# Mutating a minibinder against a Pseudodesulfovibrio BRCT domain-containing protein

A methionine, with its flexible, oily side chain, sits amid the site examined here, on a helix that also carries charged residues. The target is a BRCT domain-containing protein from Pseudodesulfovibrio, and the binder is a 64-residue miniprotein that meets it with two helices.

Target sequence: MPESRARAIMVETGLAEEEYSDLSEWELWEAICKLPGSFRQQFYAPEICFTGFGRGKEKAMLQEIARMNGYIVRSDVTNGLTFLCCGPEPGPAKIEKAEFRGVEMISLESFLGAVGIPMP

Starting binder: MRRLTRRERRAYHRRLRRLMVVVLIDIAQRMIRAYEEGDVEAFLKYARAFVKIAQAYREELAEQ

Structure prediction before any mutation:
Amino acid sequence: MPESRARAIMVETGLAEEEYSDLSEWELWEAICKLPGSFRQQFYAPEICFTGFGRGKEKAMLQEIARMNGYIVRSDVTNGLTFLCCGPEPGPAKIEKAEFRGVEMISLESFLGAVGIPMP
Amino acid sequence: MRRLTRRERRAYHRRLRRLMVVVLIDIAQRMIRAYEEGDVEAFLKYARAFVKIAQAYREELAEQ
């Protein structure tokens, strides 16, 4: 068995072993998140929900940005949710669910930074 | 977190609308890179995302 799932993924990248052999588990997952989206989708698909952005076209745009970057978009705080991305007025029920389930809450700026898009 | 004023909420949504242009440029740049790398699947994925976001923006303008 591979020592970890993250290490198994790095083997598939084709990178020289020296580039990842000394990385910790968290460093490996950071490196995996920076891989091209097509490669990342094969091995890791974080699930994200957006709250507090209203129901308009802006939310739909954010959801599409997430999809093109390998995220699975959810409409609510589900059991497997990785991130709850909070806008200026997040729904209290979604905040409560995220706290109860231990889901990481992130800002729009953090999400955009992770996908390489500057906030204007 | 405190509730935003009406003015603050409007300013935030204006900022999000400006983000649409930044996003479309970013997607176009990703499409160009995918083409140069010969990654047809990535190119099509980004092209579909571009169309979806551009169509949403066009529909917003038509409702004004």
């Amino acid at each position: 068995m591979p020592e970890s799932r993250a290490r198994a993924i790095m083997v598939e990248t084709g990178l020289a072993e020296e580039e990842y052999s000394d990385l910790s588990e968290w460093e490996l997952w950071e490196a995996i998140c920076k891989l091209p989206g097509s490669f990342r989708q094969q091995f890791y698909a974080p699930e994200i929900c957006f709250t507090g952005f209203g129901r308009g076209k802006e939310k739909a745009m954010l959801q599409e940005i997430a999809r093109m970057n390998g995220y699975i978009v959810r409409s609510d705080v589900t059991n497997g949710l990785t991130f709850l991305c909070c806008g200026p007025e997040p729904g209290p029920a979604k905040i409560e669910k995220a706290e109860f389930r231990g889901v990481e809450m992130i800002s729009l700026e953090s999400f955009l930074g992770a996908v390489g898009i500057p906030m204007p | 977190m405190r509730r935003l004023t009406r003015r603050e909420r409007r300013a935030y949504h204006r900022r999000l609308r400006r983000l649409m242009v930044v996003v479309l440029i970013d997607i176009a740049q990703r499409m160009i890179r995918a083409y140069e790398e010969g990654d047809v699947e990535a190119f099509l994925k980004y092209a579909r995302a571009f169309v979806k976001i551009a169509q949403a923006y066009r529909e917003e303008l038509a409702e004004q």

Every structure and outcome here comes from computer modelling, with no laboratory measurement behind it. Each trial mutates the running best, initially the starting binder, and is compared with it.

## R30E/K52E

What does R30E/K52E do? The modelled interface deteriorates sharply, and the mutations are dropped. Originally, the binder's Arg30 in helix 1 hydrogen-bonds to target Asn69 and the Val115 backbone, while its Lys52 in helix 2 forms a salt bridge with target Glu64. The variant cannot be placed reliably. Glutamate probably suits neither role, since it cannot donate those hydrogen bonds and would repel Glu64.

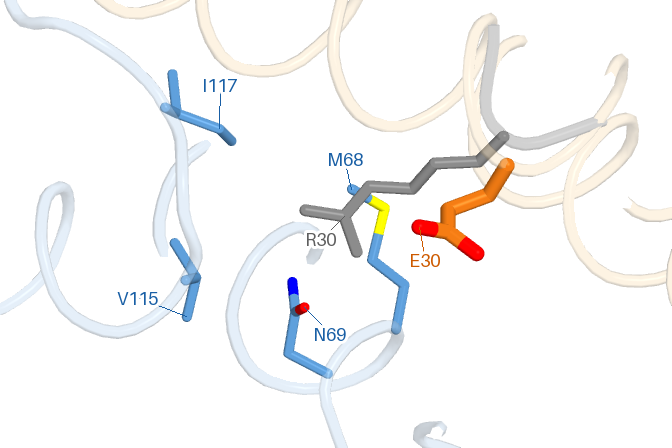
R30E, laid onto the earlier pose near target Met68, Asn69 and Val115, with the old side chain gray, the new one orange and target residues blue. Each close-up shows one of several predicted models, with close polar atoms joined by dashes; the text counts only contacts that most of the models share.

## R15Y/R17K/L19F

How does R15Y/R17K/L19F fare in helix 1? It is predicted to be damaging and is set aside. Before mutation, binder Arg15 contacts target Met119 and Pro120, Arg17 grazes target Glu58, and Leu19 nestles among target Met61, Leu112 and Pro120. Phenylalanine may be too bulky for that nook, but the variant's placement is uncertain and no mutation can be singled out.

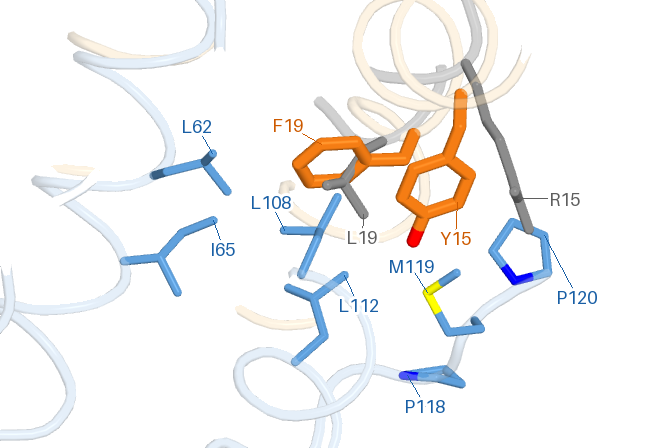
L19F and R15Y near target Leu112, Met119 and Pro120.

## K45R/E59R

Does K45R/E59R matter? The pair is predicted to be tolerated, leaving the running best unchanged. In helix 2, binder Lys45 only brushes target Met68, and Glu59 rests against target Lys57. Neither arginine keeps a lasting contact, which suggests that the old ones contribute little.

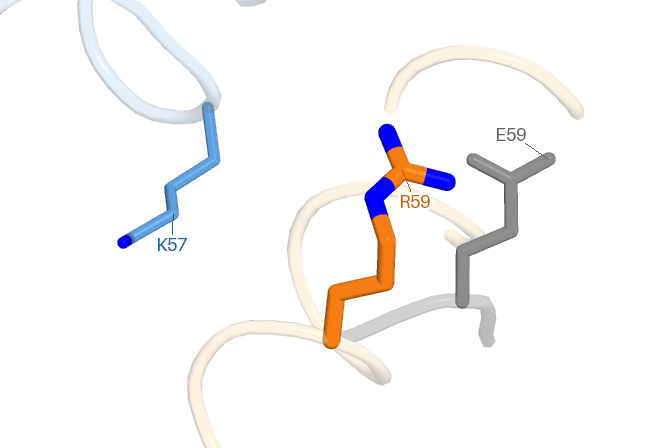
E59R beside target Lys57.

## E60A

What follows from E60A? The modelled interface improves greatly, and this becomes the running best. The binder's Glu60, in helix 2, lies against target Lys57 but also close to the negative charge of target Glu58. Alanine merely skims Glu58, so relief of charge repulsion is the likely benefit.

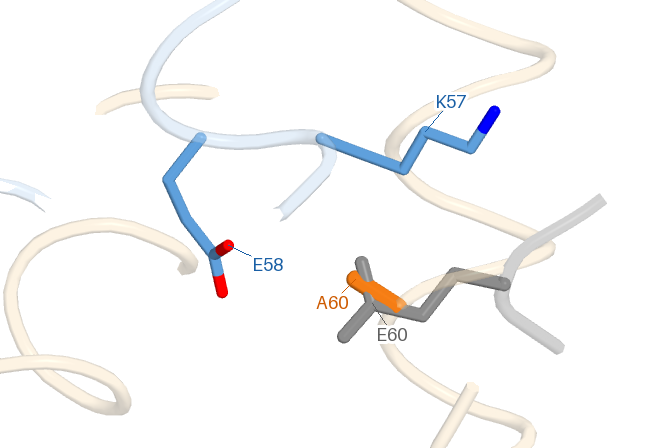
E60A near target Lys57 and Glu58.

## R18L/I27Y/A60Y

What happens with R18L/I27Y/A60Y? The combination is predicted to be severely damaging and is discarded. In the running best, binder Arg18 and Ile27 in helix 1 touch target Pro120 and Met68 respectively, while binder Ala60 just reaches target Glu58. No dependable pose emerges for the variant. Either large tyrosine could crowd the interface, though the three effects cannot be separated.

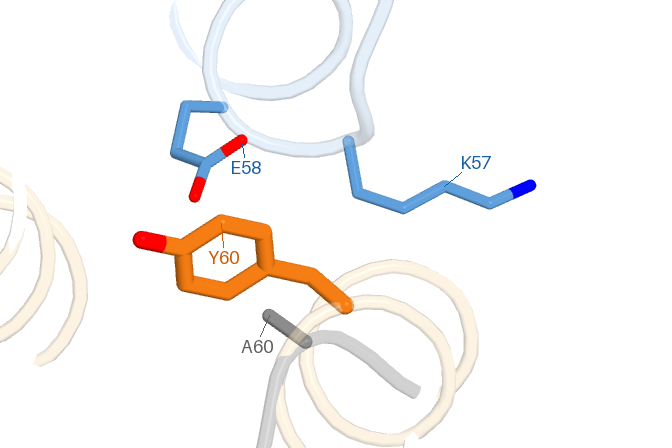
A60Y, laid onto the earlier pose near target Lys57 and Glu58.

## D26N/E63S

Does D26N/E63S shift the prediction? The modelled interface holds steady, and the pair is not kept. Binder Asp26 in helix 1 lightly touches target Met68 and Ile117. Asparagine, whose amide can donate hydrogen bonds, bonds to the target's Gly116 backbone and lies against Ile117. Binder Lys45 also gains a bond to the target's Met68 backbone, while neither Glu63 nor Ser63 engages the target consistently. Extra contacts evidently need not bring a better result.

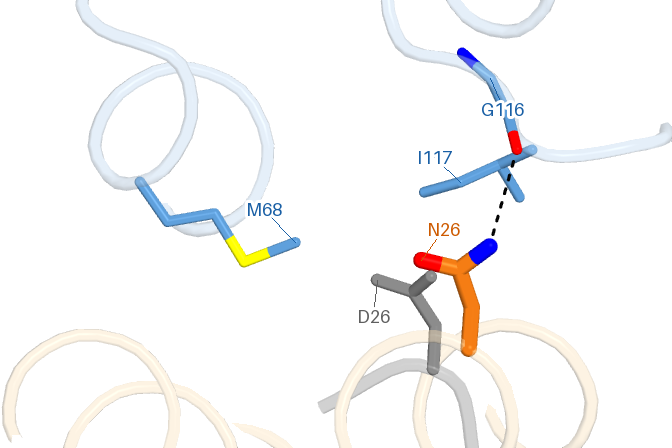
D26N near target Met68, Gly116 and Ile117.

## R15F

What comes of R15F? This mutation is predicted to be tolerated, and the running best stays. Binder Arg15 touches target Met119 and hydrogen-bonds to the Pro120 backbone. Phenylalanine gives up that bond but spreads across target Leu108, Met119 and Pro120, apparently an even exchange of polar for nonpolar contact.

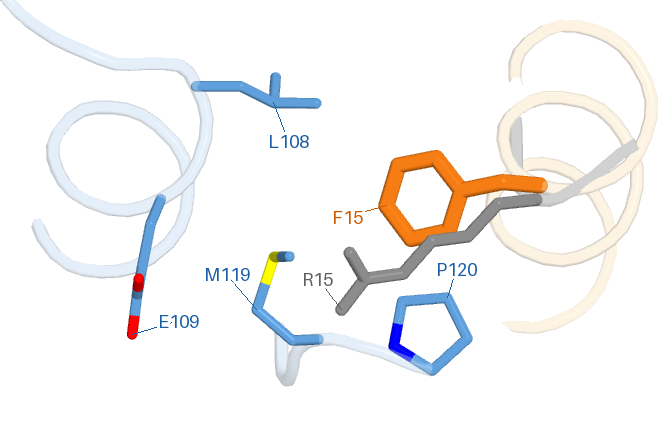
R15F among target Leu108, Met119 and Pro120.

## L19A/V23I

How does the design respond to L19A/V23I? A steep deterioration of the modelled interface rules it out. Binder Leu19 sits against target Met61, Leu112 and Pro120, and Val23, a helical turn away, meets target Ile65 and Ile117. The variant has no trustworthy pose. Alanine may leave a cavity in this hydrophobic patch, or isoleucine may overfill its own spot.

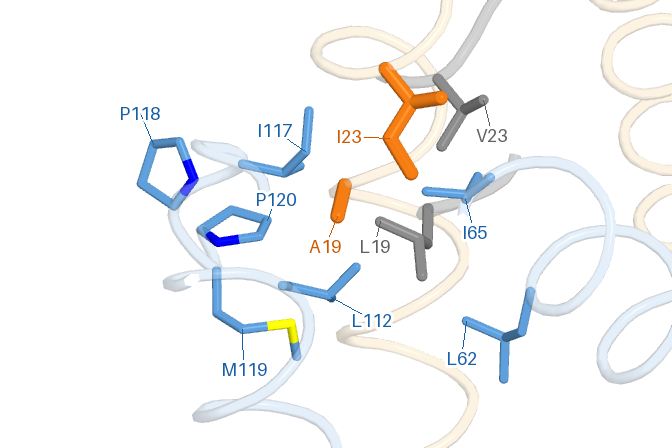
L19A and V23I near target Ile65, Leu112, Ile117 and Pro120.

## Y12I/R18G/A60G

Where does Y12I/R18G/A60G lead? It is predicted to be highly damaging and goes no further. In helix 1, binder Tyr12 touches target Phe53 and Pro88, whereas isoleucine reaches only Pro88. Gly18 retains little of the arginine's contact with target Pro120, and Gly60 grazes target Lys57 instead of Glu58. Nearby, binder Leu4 loses target Glu89, although Arg9 and His13 gain contacts with that loop. Glycine tends to destabilize helices, so placing one in each helix may contribute to the loss.

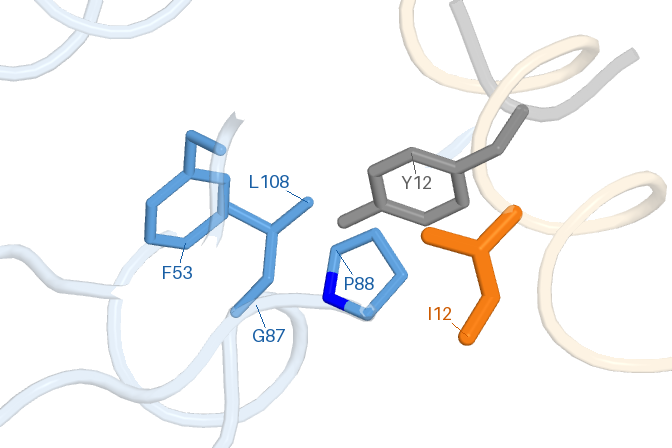
Y12I near target Phe53 and Pro88.

## D26N/A56L

What is the effect of D26N/A56L? The pair is predicted to be strongly advantageous, and both mutations enter the running best. Binder Asn26 again trades aspartate's faint contacts for a hydrogen bond to the target's Gly116 backbone and contact with Ile117. In helix 2, Ala56 reaches only target Lys57, while the longer leucine also covers target Ala60 and Met61. Binder Val23 gains Met61 too, though Ala49 loses target Glu64. Since D26N made no net difference alongside E63S, leucine's nonpolar coverage is the likelier cause, but A56L is not tested alone.

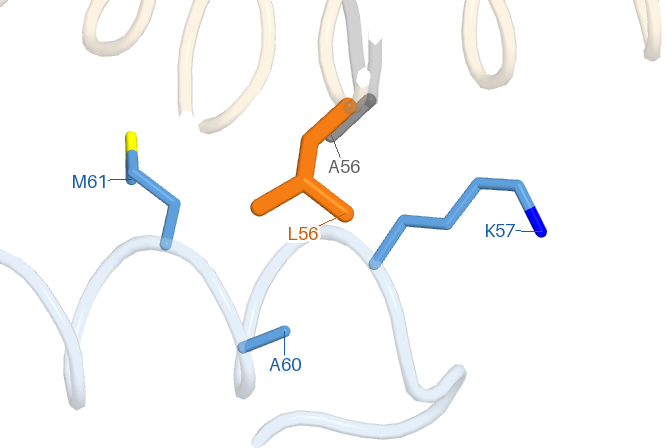
A56L against target Lys57, Ala60 and Met61.

## R3H/R15Q/E59I

What does R3H/R15Q/E59I bring? The modelled interface deteriorates, so none of these is retained. His3, in the binder's opening loop, skims target Glu89 as arginine does, and Ile59 preserves the contact with target Lys57. Gln15 still touches target Met119 but loses arginine's bond to the Pro120 backbone. Unlike phenylalanine, it adds no nonpolar contact in return, which may explain the decline.

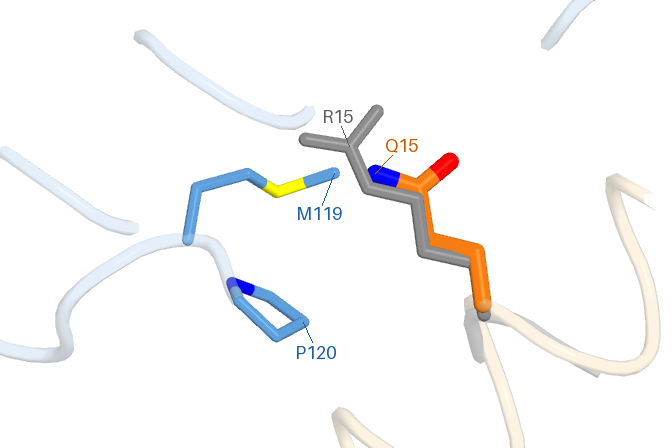
R15Q near target Met119 and Pro120.

## L56W/E59P

How does L56W/E59P play out? Heavy damage is predicted, and the running best stands. Binder Trp56 keeps leucine's contacts with target Lys57, Ala60 and Met61 and adds a backbone hydrogen bond to Lys57, which Pro59 no longer touches. Farther off, binder Leu4 loses target Glu89 while Arg9, Tyr12 and His13 gain contacts. These shifts hardly explain so large a loss. Proline may distort helix 2, or tryptophan may be too big.

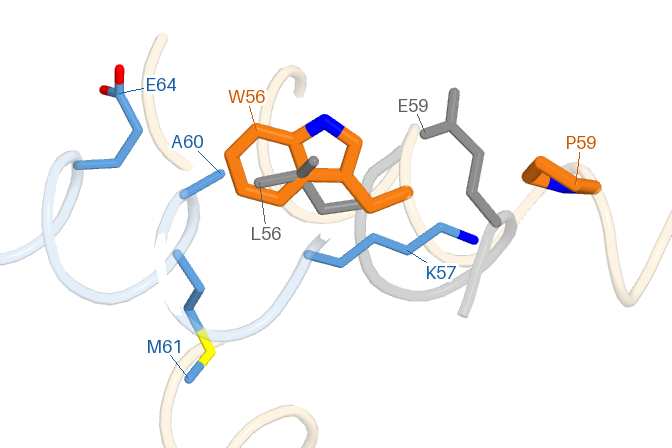
L56W and E59P near target Lys57, Ala60 and Met61.

## Y12R

What difference does Y12R make? The modelled interface is essentially unchanged in quality, and the mutation is not adopted. Binder Arg12 loses tyrosine's contacts with target Phe53 and Pro88 without finding a stable partner, and binder Leu4 leaves target Pro88 and Glu89. This edge of the interface seems forgiving.

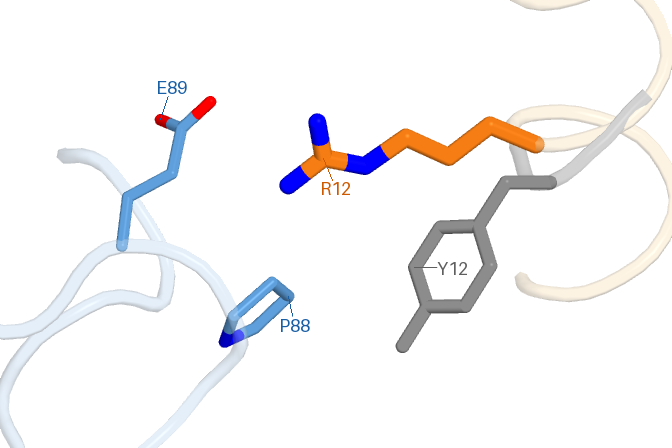
Y12R near target Pro88 and Glu89, with the old binder laid onto the new pose.

## Y12H/R15F

How does Y12H/R15F compare? It is predicted to be tolerated, without displacing the running best. The ring of binder His12 preserves tyrosine's contacts with target Phe53 and Pro88. Phe15 again swaps arginine's hydrogen bond for contact across target Leu108, Met119 and Pro120, while binder Val23 loses target Met61. The changes appear to balance.

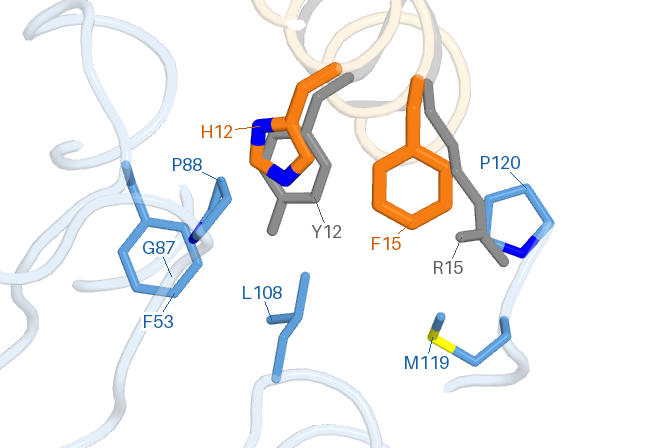
Y12H and R15F near target Phe53, Pro88, Leu108, Met119 and Pro120.

## Y12R/R15F/L16V

What results from Y12R/R15F/L16V? The modelled interface improves, and all three are carried forward. Binder Arg12 gives up target Phe53 but keeps Pro88 and forms a salt bridge with Glu58. Phe15 covers target Leu108, Met119 and Pro120, and Val16 touches Glu58 as leucine does. Y12R and R15F were each neutral alone, so perhaps the smaller valine lets arginine reach Glu58, though no trial isolates L16V.

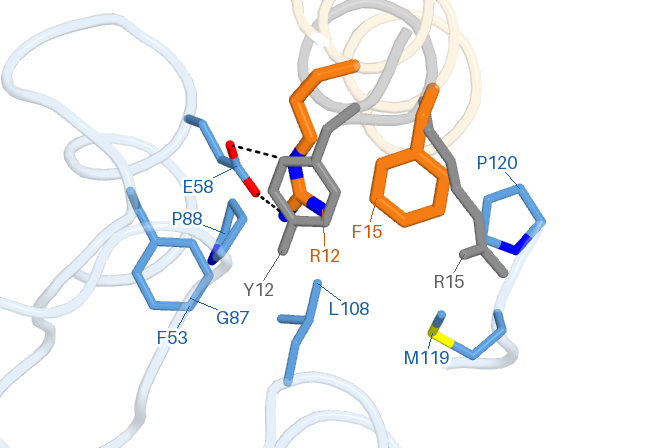
Y12R and R15F near target Glu58, Pro88, Leu108, Met119 and Pro120.

## E63Q

What does E63Q change? It is predicted to be tolerated, and the running best remains. Binder Glu63, near the end of helix 2, now has a salt bridge with target Lys57. Glutamine substitutes a hydrogen bond, which seems to serve equally well.

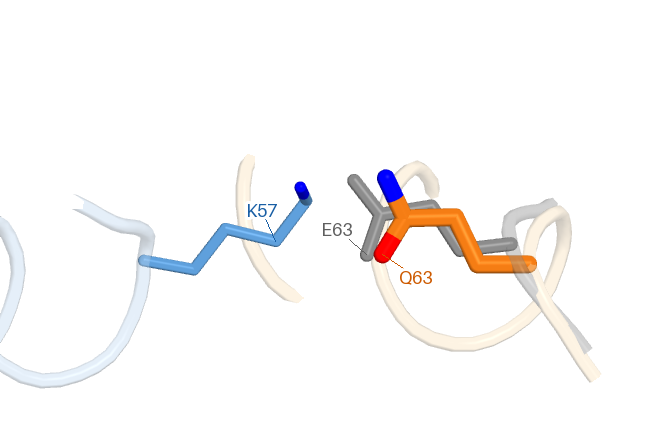
E63Q beside target Lys57.

## The resulting design

The overall best carries Y12R/R15F/L16V/D26N/A56L/E60A. Its interface is modelled with confidence and is predicted to be far better than the starting one.

Final binder: MRRLTRRERRARHRFVRRLMVVVLINIAQRMIRAYEEGDVEAFLKYARAFVKIAQLYREALAEQ

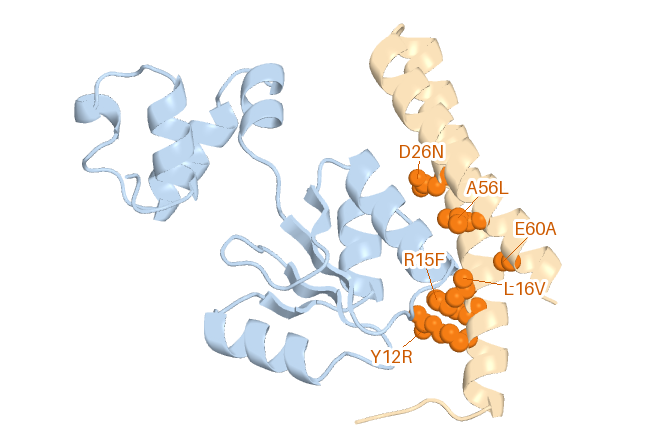
The whole final complex, with the target pale blue, the binder pale orange and side chains that differ from the start as orange spheres.

## What does this target want from a binder?

The predictions favor medium-sized hydrophobic side chains around target Met61: the binder's Leu19, Met20, Val23, Ile53 and Leu56. Binder Ile27 extends this surface to target Met68, and Phe15 covers target Leu108, Met119 and Pro120, although arginine does about as well there in isolation.

Around that core, the models favor matched polar partners. Binder Arg12 and Lys52 supply positive charge to target Glu58 and Glu64, while Arg30 and Asn26 hydrogen-bond around target Asn69, Val115 and Gly116. Alanine at binder position 60, in place of an acid near target Glu58, is the clearest single gain.

The predictions argue against acids at binder positions 30 and 52, resizing the side chains at 19 and 23, large aromatics at 27, 56 and 60, and glycine or proline within the helices. These warnings all come from combined mutations, so they apply more firmly to the combinations tried than to any single residue.